# Reshaping a nanobody against LYR motif-containing protein 2

A tryptophan, large and flat, projects from a helix at the binding site on LYR motif-containing protein 2 from Agaricomycetes. Isoleucines, threonines and several acidic side chains make up most of the surrounding surface. All structures and binding effects here are model predictions, so experiments might show something different.

Target sequence: MLTLQHFVLRTKALNMYRAAIRTSKGIPDPTARRETIAWIRTEFEQAGQLEDIDAIKSRLSSLRRDLKEILPSFGLTSSKSDHP

Starting nanobody: QVQLQESGGGLVQPGGSLRLSCAASGLPLSRYAVGWFRQAPGKEREFVAMISRSGDDTDYADSVKGRFTISRDNGKNTVYLQMDSLKPEDTAVYYCAAGRDVGGLLKFPQYYKSWGQGTQVTVSS

Predicted structure:
């Protein structure tokens, strides 16, 4: 059974995915860019298969840390209202 | 923050063996995936092998498959590269590196944050 929490988490996941793909387009090396985008897609598809709320939260938290590590500018563009 | 030091390099004849060690200090190496890279004079640094944080997943460059084995001993905070059937083409400075476990992306050196200083391996008759 999917709840309101599932909808909120899946919306959060979609926003993270879009930000990660947008950030990855700036990778200079075409091979690394293509493989990084493929990795991101696979990770978010796997997260989308989860139904347990705690599992979804844990996976998205881990994935956010991974994305910040491999995509240094990922966290810097999280909100348009926070642009200095 | 994790600091890495390679050891075990040296001069060996073709067909010989060496075991490289990558010892960590500062933080537990069990938090990281580890890769080995090598760089010959005049060449770009190339991927050799990687091992996942858990040790359950490994990958190798095609040029070393079947001859090299990567392993980890988290109790000793160390990763090893066993190099068998060495060839003159394996001559290079070997570097270990640590990064977050991001799977197949770990063949790309830019995804590793901590690097050792390297150890020279020379295969010559």
């Amino acid at each position: 059974m999917l709840t309101l929490q599932h909808f909120v988490l899946r919306t959060k996941a979609l926003n993270m995915y879009r930000a990660a793909i947008r950030t990855s387009k700036g990778i200079p090396d075409p091979t690394a860019r293509r493989e990084t985008i493929a990795w991101i897609r696979t990770e978010f598809e796997q997260a989308g298969q989860l139904e347990d709320i705690d599992a979804i939260k844990s996976r998205l938290s881990s994935l956010r840390r991974d994305l910040k590590e491999i995509l240094p500018s990922f966290g810097l563009t999280s909100s348009k209202s926070d642009h200095p | 923050q994790v600091q890495l030091q390679e050891s075990g390099g040296g001069l060996v004849q073709p067909g010989g063996s060496l075991r490289l060690s990558c010892a960590a200090s500062g933080l537990p190496l069990s938090r990281y995936a580890v890769g080995w890279f090598r760089q010959a004079p005049g060449k770009e640094r190339e991927f050799v092998a990687m091992i996942s944080r858990s040790g359950d997943d490994t990958d190798y460059a095609d040029s070393v498959k079947g001859r090299f084995t990567i392993s980890r001993d988290n109790g000793k905070n160390t990763v090893y590269l066993q190099m068998d059937s060495l060839k003159p083409e394996d001559t290079a400075v070997y570097y270990c590196a640590a990064g977050r476990d991001v799977g197949g992306l770990l063949k790309f050196p830019q995804y590793y944050k901590s690097w050792g200083q390297g150890t020279q391996v020379t295969v010559s008759s």

Numbering runs sequentially along each chain rather than following an antibody scheme. The nanobody met the target through its third hypervariable loop, CDR3. Each mutant was built on the best design so far, called the reference, and its replacements were kept only if it surpassed that design.

## 1. R100E/L105Q/K113N

Scoring R100E/L105Q/K113N suggested much poorer binding to the target. In the reference, binder Arg100 formed a salt bridge with target Asp66, Leu105 rested against target Glu35, Thr36 and Trp39, and Lys113 lay against target Glu69. The mutant had no reliable pose, so its contacts were unknown. Removing two positive charges and adding a negative one may have suited this acidic surface badly.

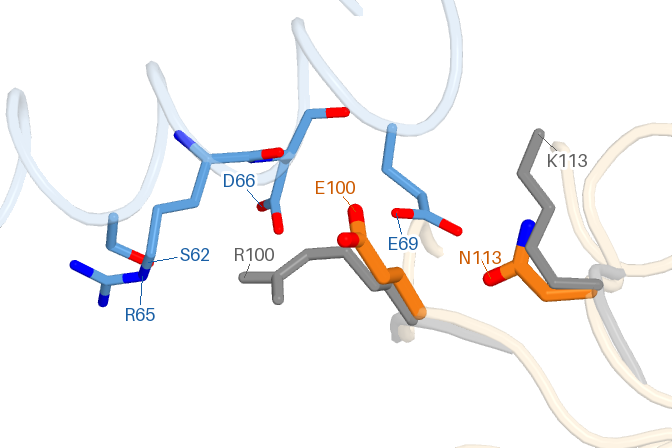
R100E and K113N overlaid on the earlier pose near target Arg65, Asp66 and Glu69, with old side chains gray, new ones orange and target residues blue. In every panel, a dashed line is a polar contact in that particular model; only those that persist from model to model count as bonds in the text.

## 2. V102I/K107N/Y111I

When V102I/K107N/Y111I was introduced, the predicted complex was far weaker, with no dependable orientation. Binder Lys107 had formed a salt bridge with target Glu35, while Tyr111 had hydrogen-bonded to target Thr36 and leaned on Ile70. Asparagine lacks the charge and isoleucine the hydroxyl, so either loss could have outweighed the extra carbon at 102.

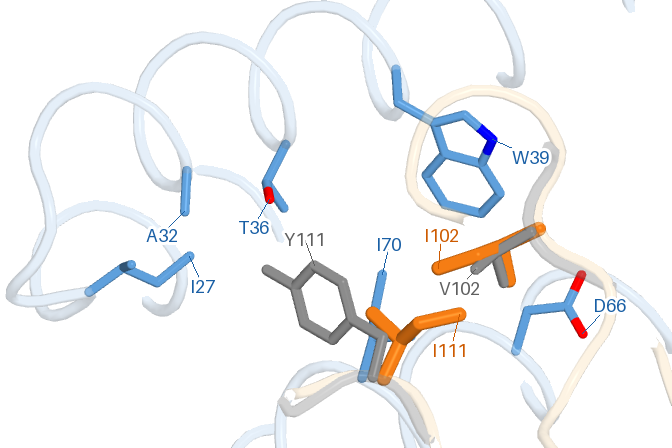
V102I and Y111I superimposed on the earlier pose beside target Thr36, Trp39 and Ile70.

## 3. L105V/K107R/Y111A

The prediction for L105V/K107R/Y111A was a large setback, and the binder could not be placed with confidence. Arginine preserved the charge facing target Glu35, but the other replacements shortened side chains that had covered target Thr36, Trp39 and Ile70. Lost packing was a plausible cause.

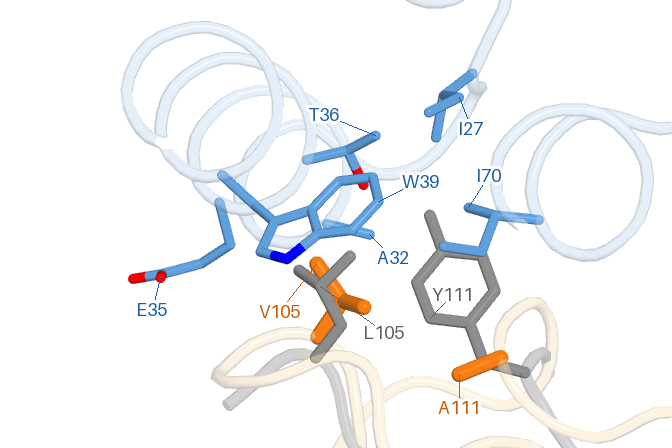
L105V and Y111A with target Thr36, Trp39 and Ile70.

## 4. G103W/L105Y/K113N

With G103W/L105Y/K113N in place, the binder was predicted to fall far short of the reference. Binder Gly103 had only grazed target Trp39, which Leu105 already covered. Two bulky rings may have crowded this spot, although no trustworthy pose emerged to show it, and Lys113 had changed too.

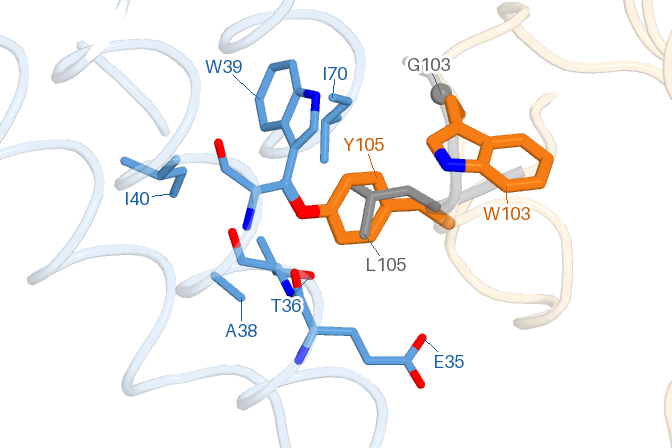
G103W and L105Y near target Glu35, Thr36 and Trp39.

## 5. R100K/L105F/Q110T

The R100K/L105F/Q110T mutant was compared with the reference, and its predicted binding was much worse, with an unresolved pose. Lysine retained the charge facing target Asp66, and binder Gln110 had hardly reached target Ala32. Suspicion fell on position 105, where a rigid ring might not fit as leucine had.

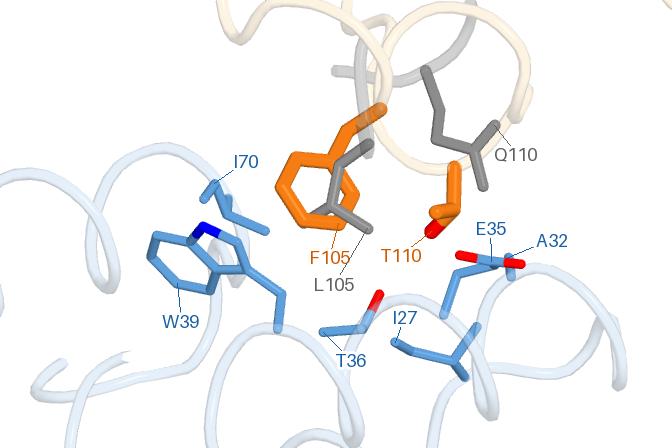
L105F and Q110T near target Ala32, Thr36 and Trp39.

## 6. R100H/V102L/F108V

Modelling R100H/V102L/F108V pointed to far poorer binding and gave no convincing arrangement. Binder Phe108 had spread across target Thr31, Ala32 and Glu35, an area too broad for valine to cover. Mostly neutral histidine probably also gave up the salt bridge to target Asp66, while leucine altered the shape presented to target Trp39. The starting design remained the reference.

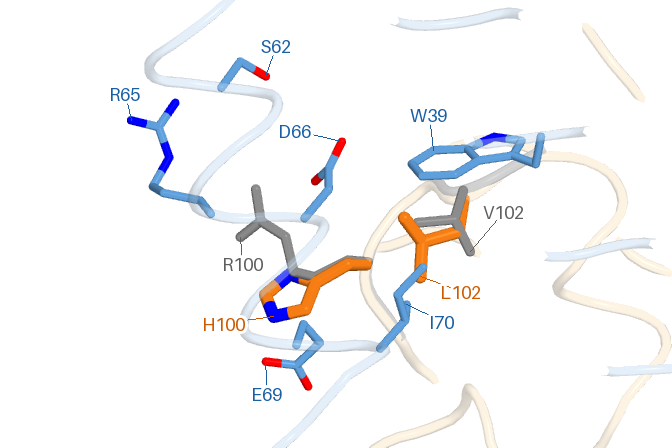
R100H and V102L set onto the earlier pose by target Trp39, Arg65 and Asp66.

## 7. R53S/R100P/V102I

Once R53S/R100P/V102I was introduced, the modelled complex was tighter. Binder Pro100 lay against target Glu69, giving up arginine's salt bridge with Asp66 but also its unfavorable closeness to the positive Arg65. Ile102 kept valine's backbone hydrogen bond to target Trp39 and its packing on Trp39, Asp66 and Ile70. Position 53, in CDR2, made no lasting contact before or after.

Relief of repulsion or a stiffer loop might explain the gain, though no replacement was tested alone. All three were carried into the new reference.

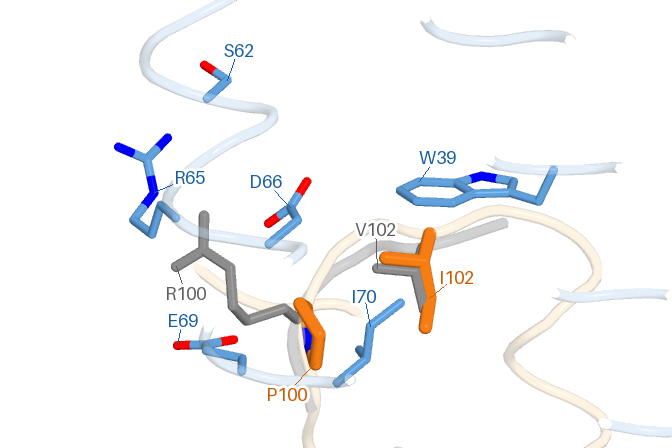
R100P and V102I with target Trp39, Arg65, Asp66, Glu69 and Ile70.

## 8. P28T/P100R/I102V

In summary, P28T/P100R/I102V was a predicted setback. Binder Arg100 regained its salt bridge with target Asp66, along with its proximity to Arg65. Lys113 traded a hydrogen bond to the backbone of target Glu69 for a salt bridge with that residue. Val102 kept the same partners as isoleucine, and position 28, in CDR1, made no steady contact either way. Extra salt bridges thus did not guarantee a better prediction.

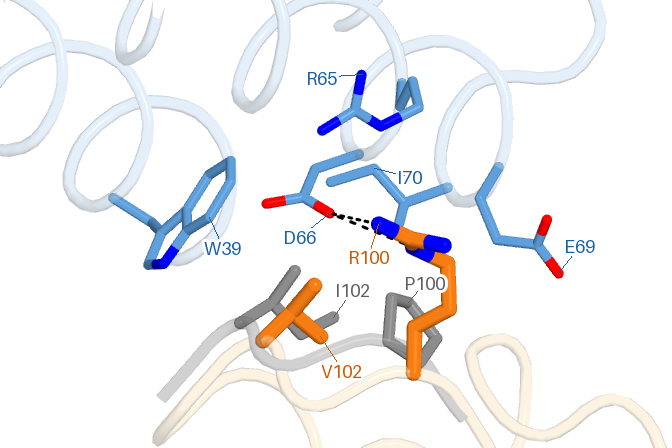
P100R and I102V beside target Trp39, Arg65, Asp66 and Glu69.

## 9. P100R/L105V/Y111D

Carrying P100R/L105V/Y111D, the binder greatly underperformed the reference in the model and found no clear pose. Arginine alone seemed an insufficient explanation, since the previous mutant had docked with it. Valine offered target Trp39 less surface, and aspartate put a charge where a ring had met the nonpolar target Ile70.

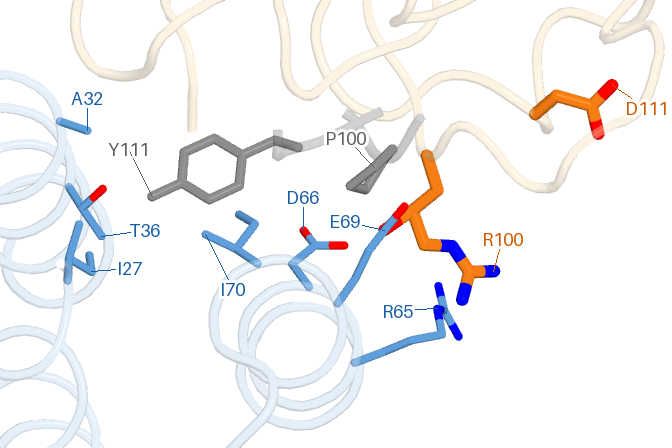
P100R and Y111D near target Thr36, Arg65, Asp66 and Ile70.

## 10. L105F/K107G/F108P

The L105F/K107G/F108P mutant was assessed next, and its computed binding was far worse, leaving its placement uncertain. All three original side chains had touched target Glu35. Glycine removed the salt-bridging group and proline the broad ring, so much of the hold on this helix was probably lost.

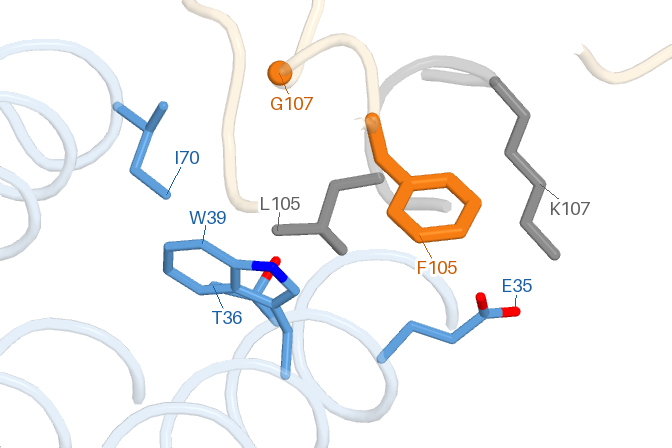
L105F and K107G overlaid on the earlier pose at target Glu35, Thr36 and Trp39.

## 11. P100R/Q110E/Y111F

Scoring P100R/Q110E/Y111F suggested much weaker binding, without a credible pose. Phenylalanine kept the binder's ring at 111 but lacked the hydroxyl for bonding to target Thr36. That hinted at a role for the hydroxyl, although the added negative charge at 110 and the loss of Pro100 could also have contributed.

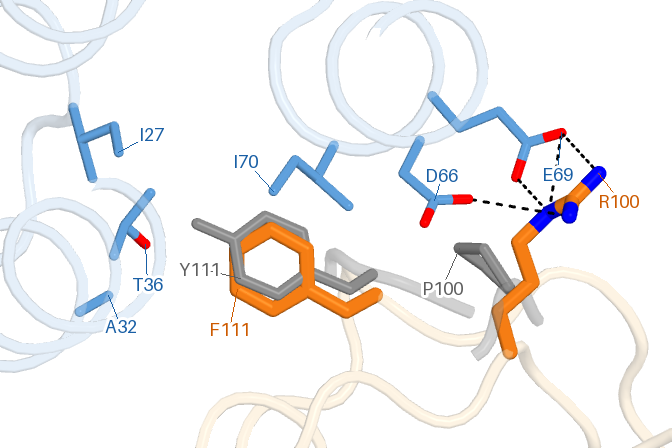
P100R and Y111F with target Thr36, Asp66, Glu69 and Ile70.

## 12. P100L/D101E/L105F

When P100L/D101E/L105F was introduced, the complex was expected to be far weaker, and its geometry was unsettled. Binder Asp101 had only brushed target Asp66, and a longer acid might have brought the like charges closer. Leucine also removed proline's backbone restraint, while phenylalanine again displaced the leucine beside target Trp39.

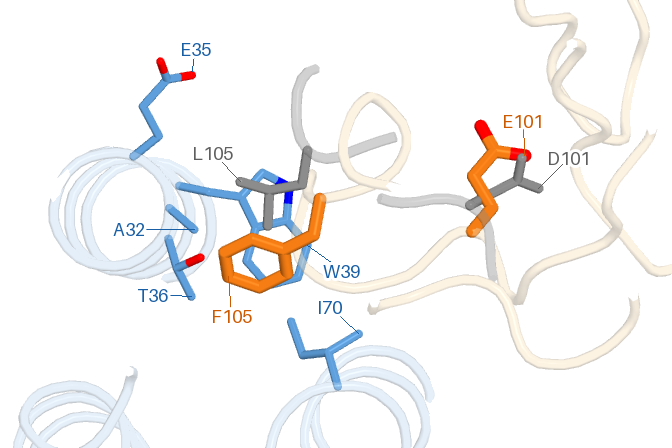
D101E and L105F placed on the earlier pose near target Glu35, Thr36 and Trp39.

## 13. D101E/G103R/Y111K

The computed verdict on D101E/G103R/Y111K was a severe setback, with no reliable contacts to inspect. Two added positive charges did not rescue the binder despite the acidic site. Lysine could hardly reproduce tyrosine's flat contact with target Ile70, and the loop may have needed glycine's small size at 103.

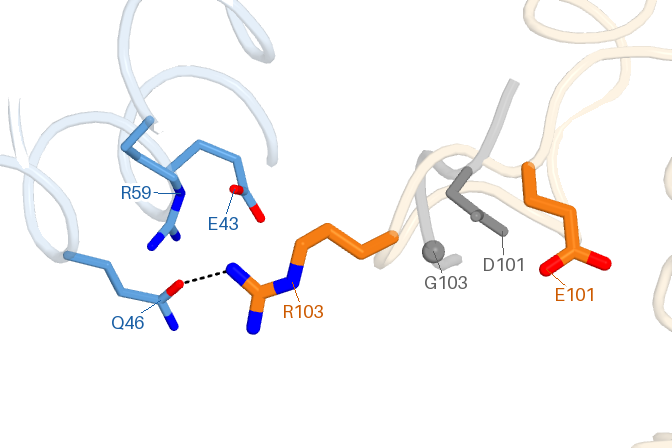
D101E and G103R with target Glu43, Gln46 and Arg59.

## 14. D101G/L105F/Y111M

With D101G/L105F/Y111M in place, predicted binding fell well below that of the reference, and the pose was doubtful. Methionine is hydrophobic but a poor substitute for tyrosine's hydrogen bond to target Thr36. Any benefit from removing the acid near target Asp66 was hidden by the accompanying replacements.

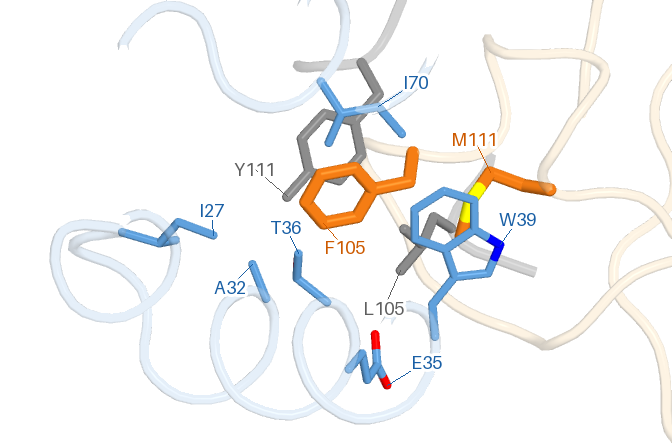
L105F and Y111M by target Thr36, Trp39 and Ile70.

## 15. G103Y/F108H/Y111W

The G103Y/F108H/Y111W mutant was weighed against the reference, and its modelled binding was much worse, with no firm docking position. Histidine made the ring facing target Ala32 smaller and more polar, tryptophan changed the bulk and hydrogen-bond geometry near target Thr36, and tyrosine added a ring at 103. Aromatic character alone was apparently not enough.

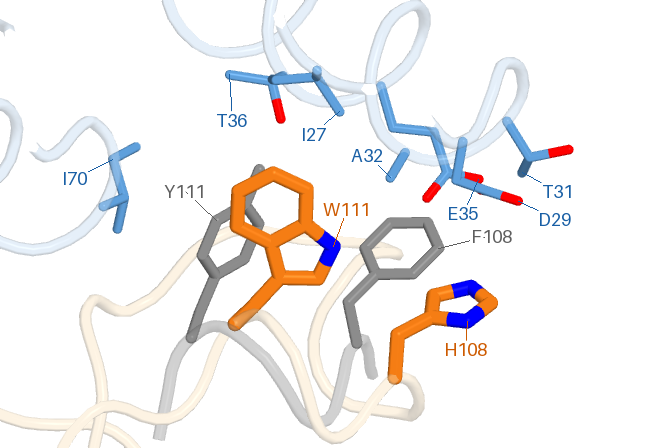
F108H and Y111W near target Thr31, Ala32, Thr36 and Ile70.

## 16. I102G/F108G/Y111H

Calculations on I102G/F108G/Y111H indicated far poorer binding and no consistent pose. The glycines stripped away binder side chains that had packed on target Trp39 and Ile70 at one end of the site and on Thr31 and Ala32 at the other. Histidine may also have been too short to reach target Thr36. Mutant 7 remained the reference.

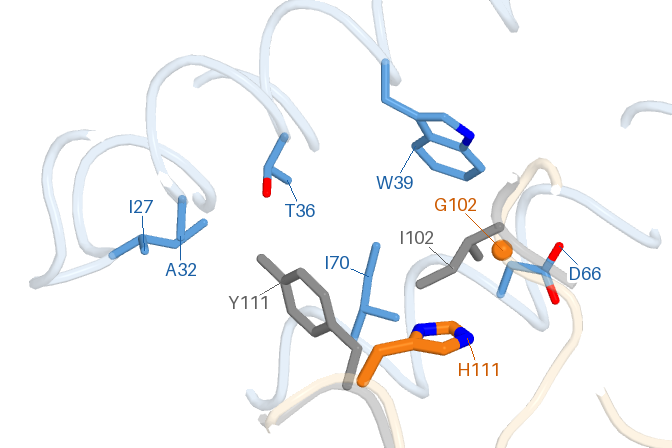
I102G and Y111H superimposed on the earlier pose by target Thr36, Trp39 and Ile70.

## 17. I102V/G104P/K113S

When I102V/G104P/K113S was introduced, the predicted complex was tighter. Binder Gly104 had made no steady contact, whereas Pro104 packed against target Trp39. Val102 preserved isoleucine's contacts, and Ser113 only skimmed target Glu69, losing lysine's packing and its hydrogen bond to that backbone. Proline against an indole ring is a common favorable pairing and may also have steadied the loop, but its contribution was not isolated. All three replacements were kept.

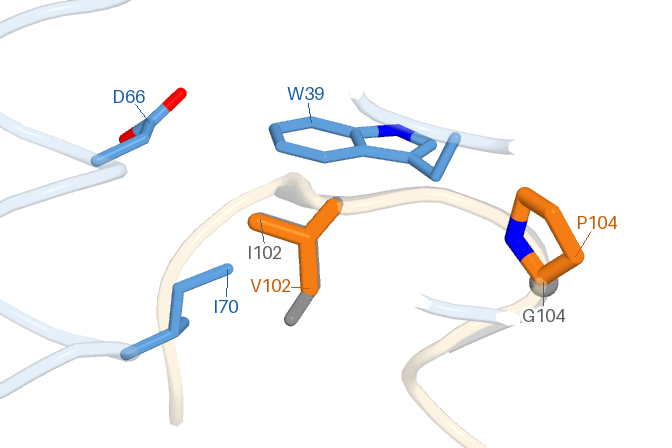
I102V and G104P with target Trp39, Asp66 and Ile70.

## What the predictions favor

Mutant 17 was the best design overall, differing from the start by R53S/R100P/G104P/K113S. Its predicted binding was far better than the starting nanobody's, with moderate confidence in the interface.

Final sequence: QVQLQESGGGLVQPGGSLRLSCAASGLPLSRYAVGWFRQAPGKEREFVAMISSSGDDTDYADSVKGRFTISRDNGKNTVYLQMDSLKPEDTAVYYCAAGPDVGPLLKFPQYYSSWGQGTQVTVSS

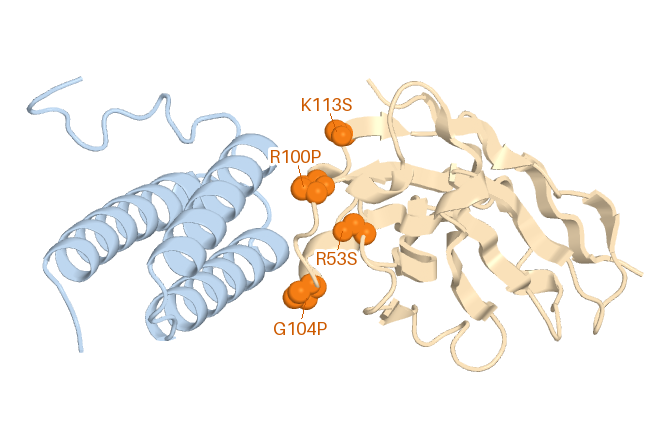
The whole final complex, with the target pale blue, the binder pale orange and side chains that differ from the start as orange spheres.

The predictions favored surrounding target Trp39 with compact nonpolar binder residues: valine or isoleucine at 102 with its backbone hydrogen bond, proline at 104 and leucine at 105. Binder Phe108 covered target Thr31 and Ala32, Lys107 paired with target Glu35, and Tyr111 offered a hydroxyl to target Thr36 and a ring to Ile70. Near target Arg65 and Glu69, the better designs carried proline at 100, and the best did without salt bridges from either 100 or 113.

The changes to avoid were bulky residues at 103 and replacements of Leu105, Lys107, Phe108 or Tyr111. Every mutant containing one was predicted to bind far worse, although each came with other replacements, so the blame on any single position remained an inference.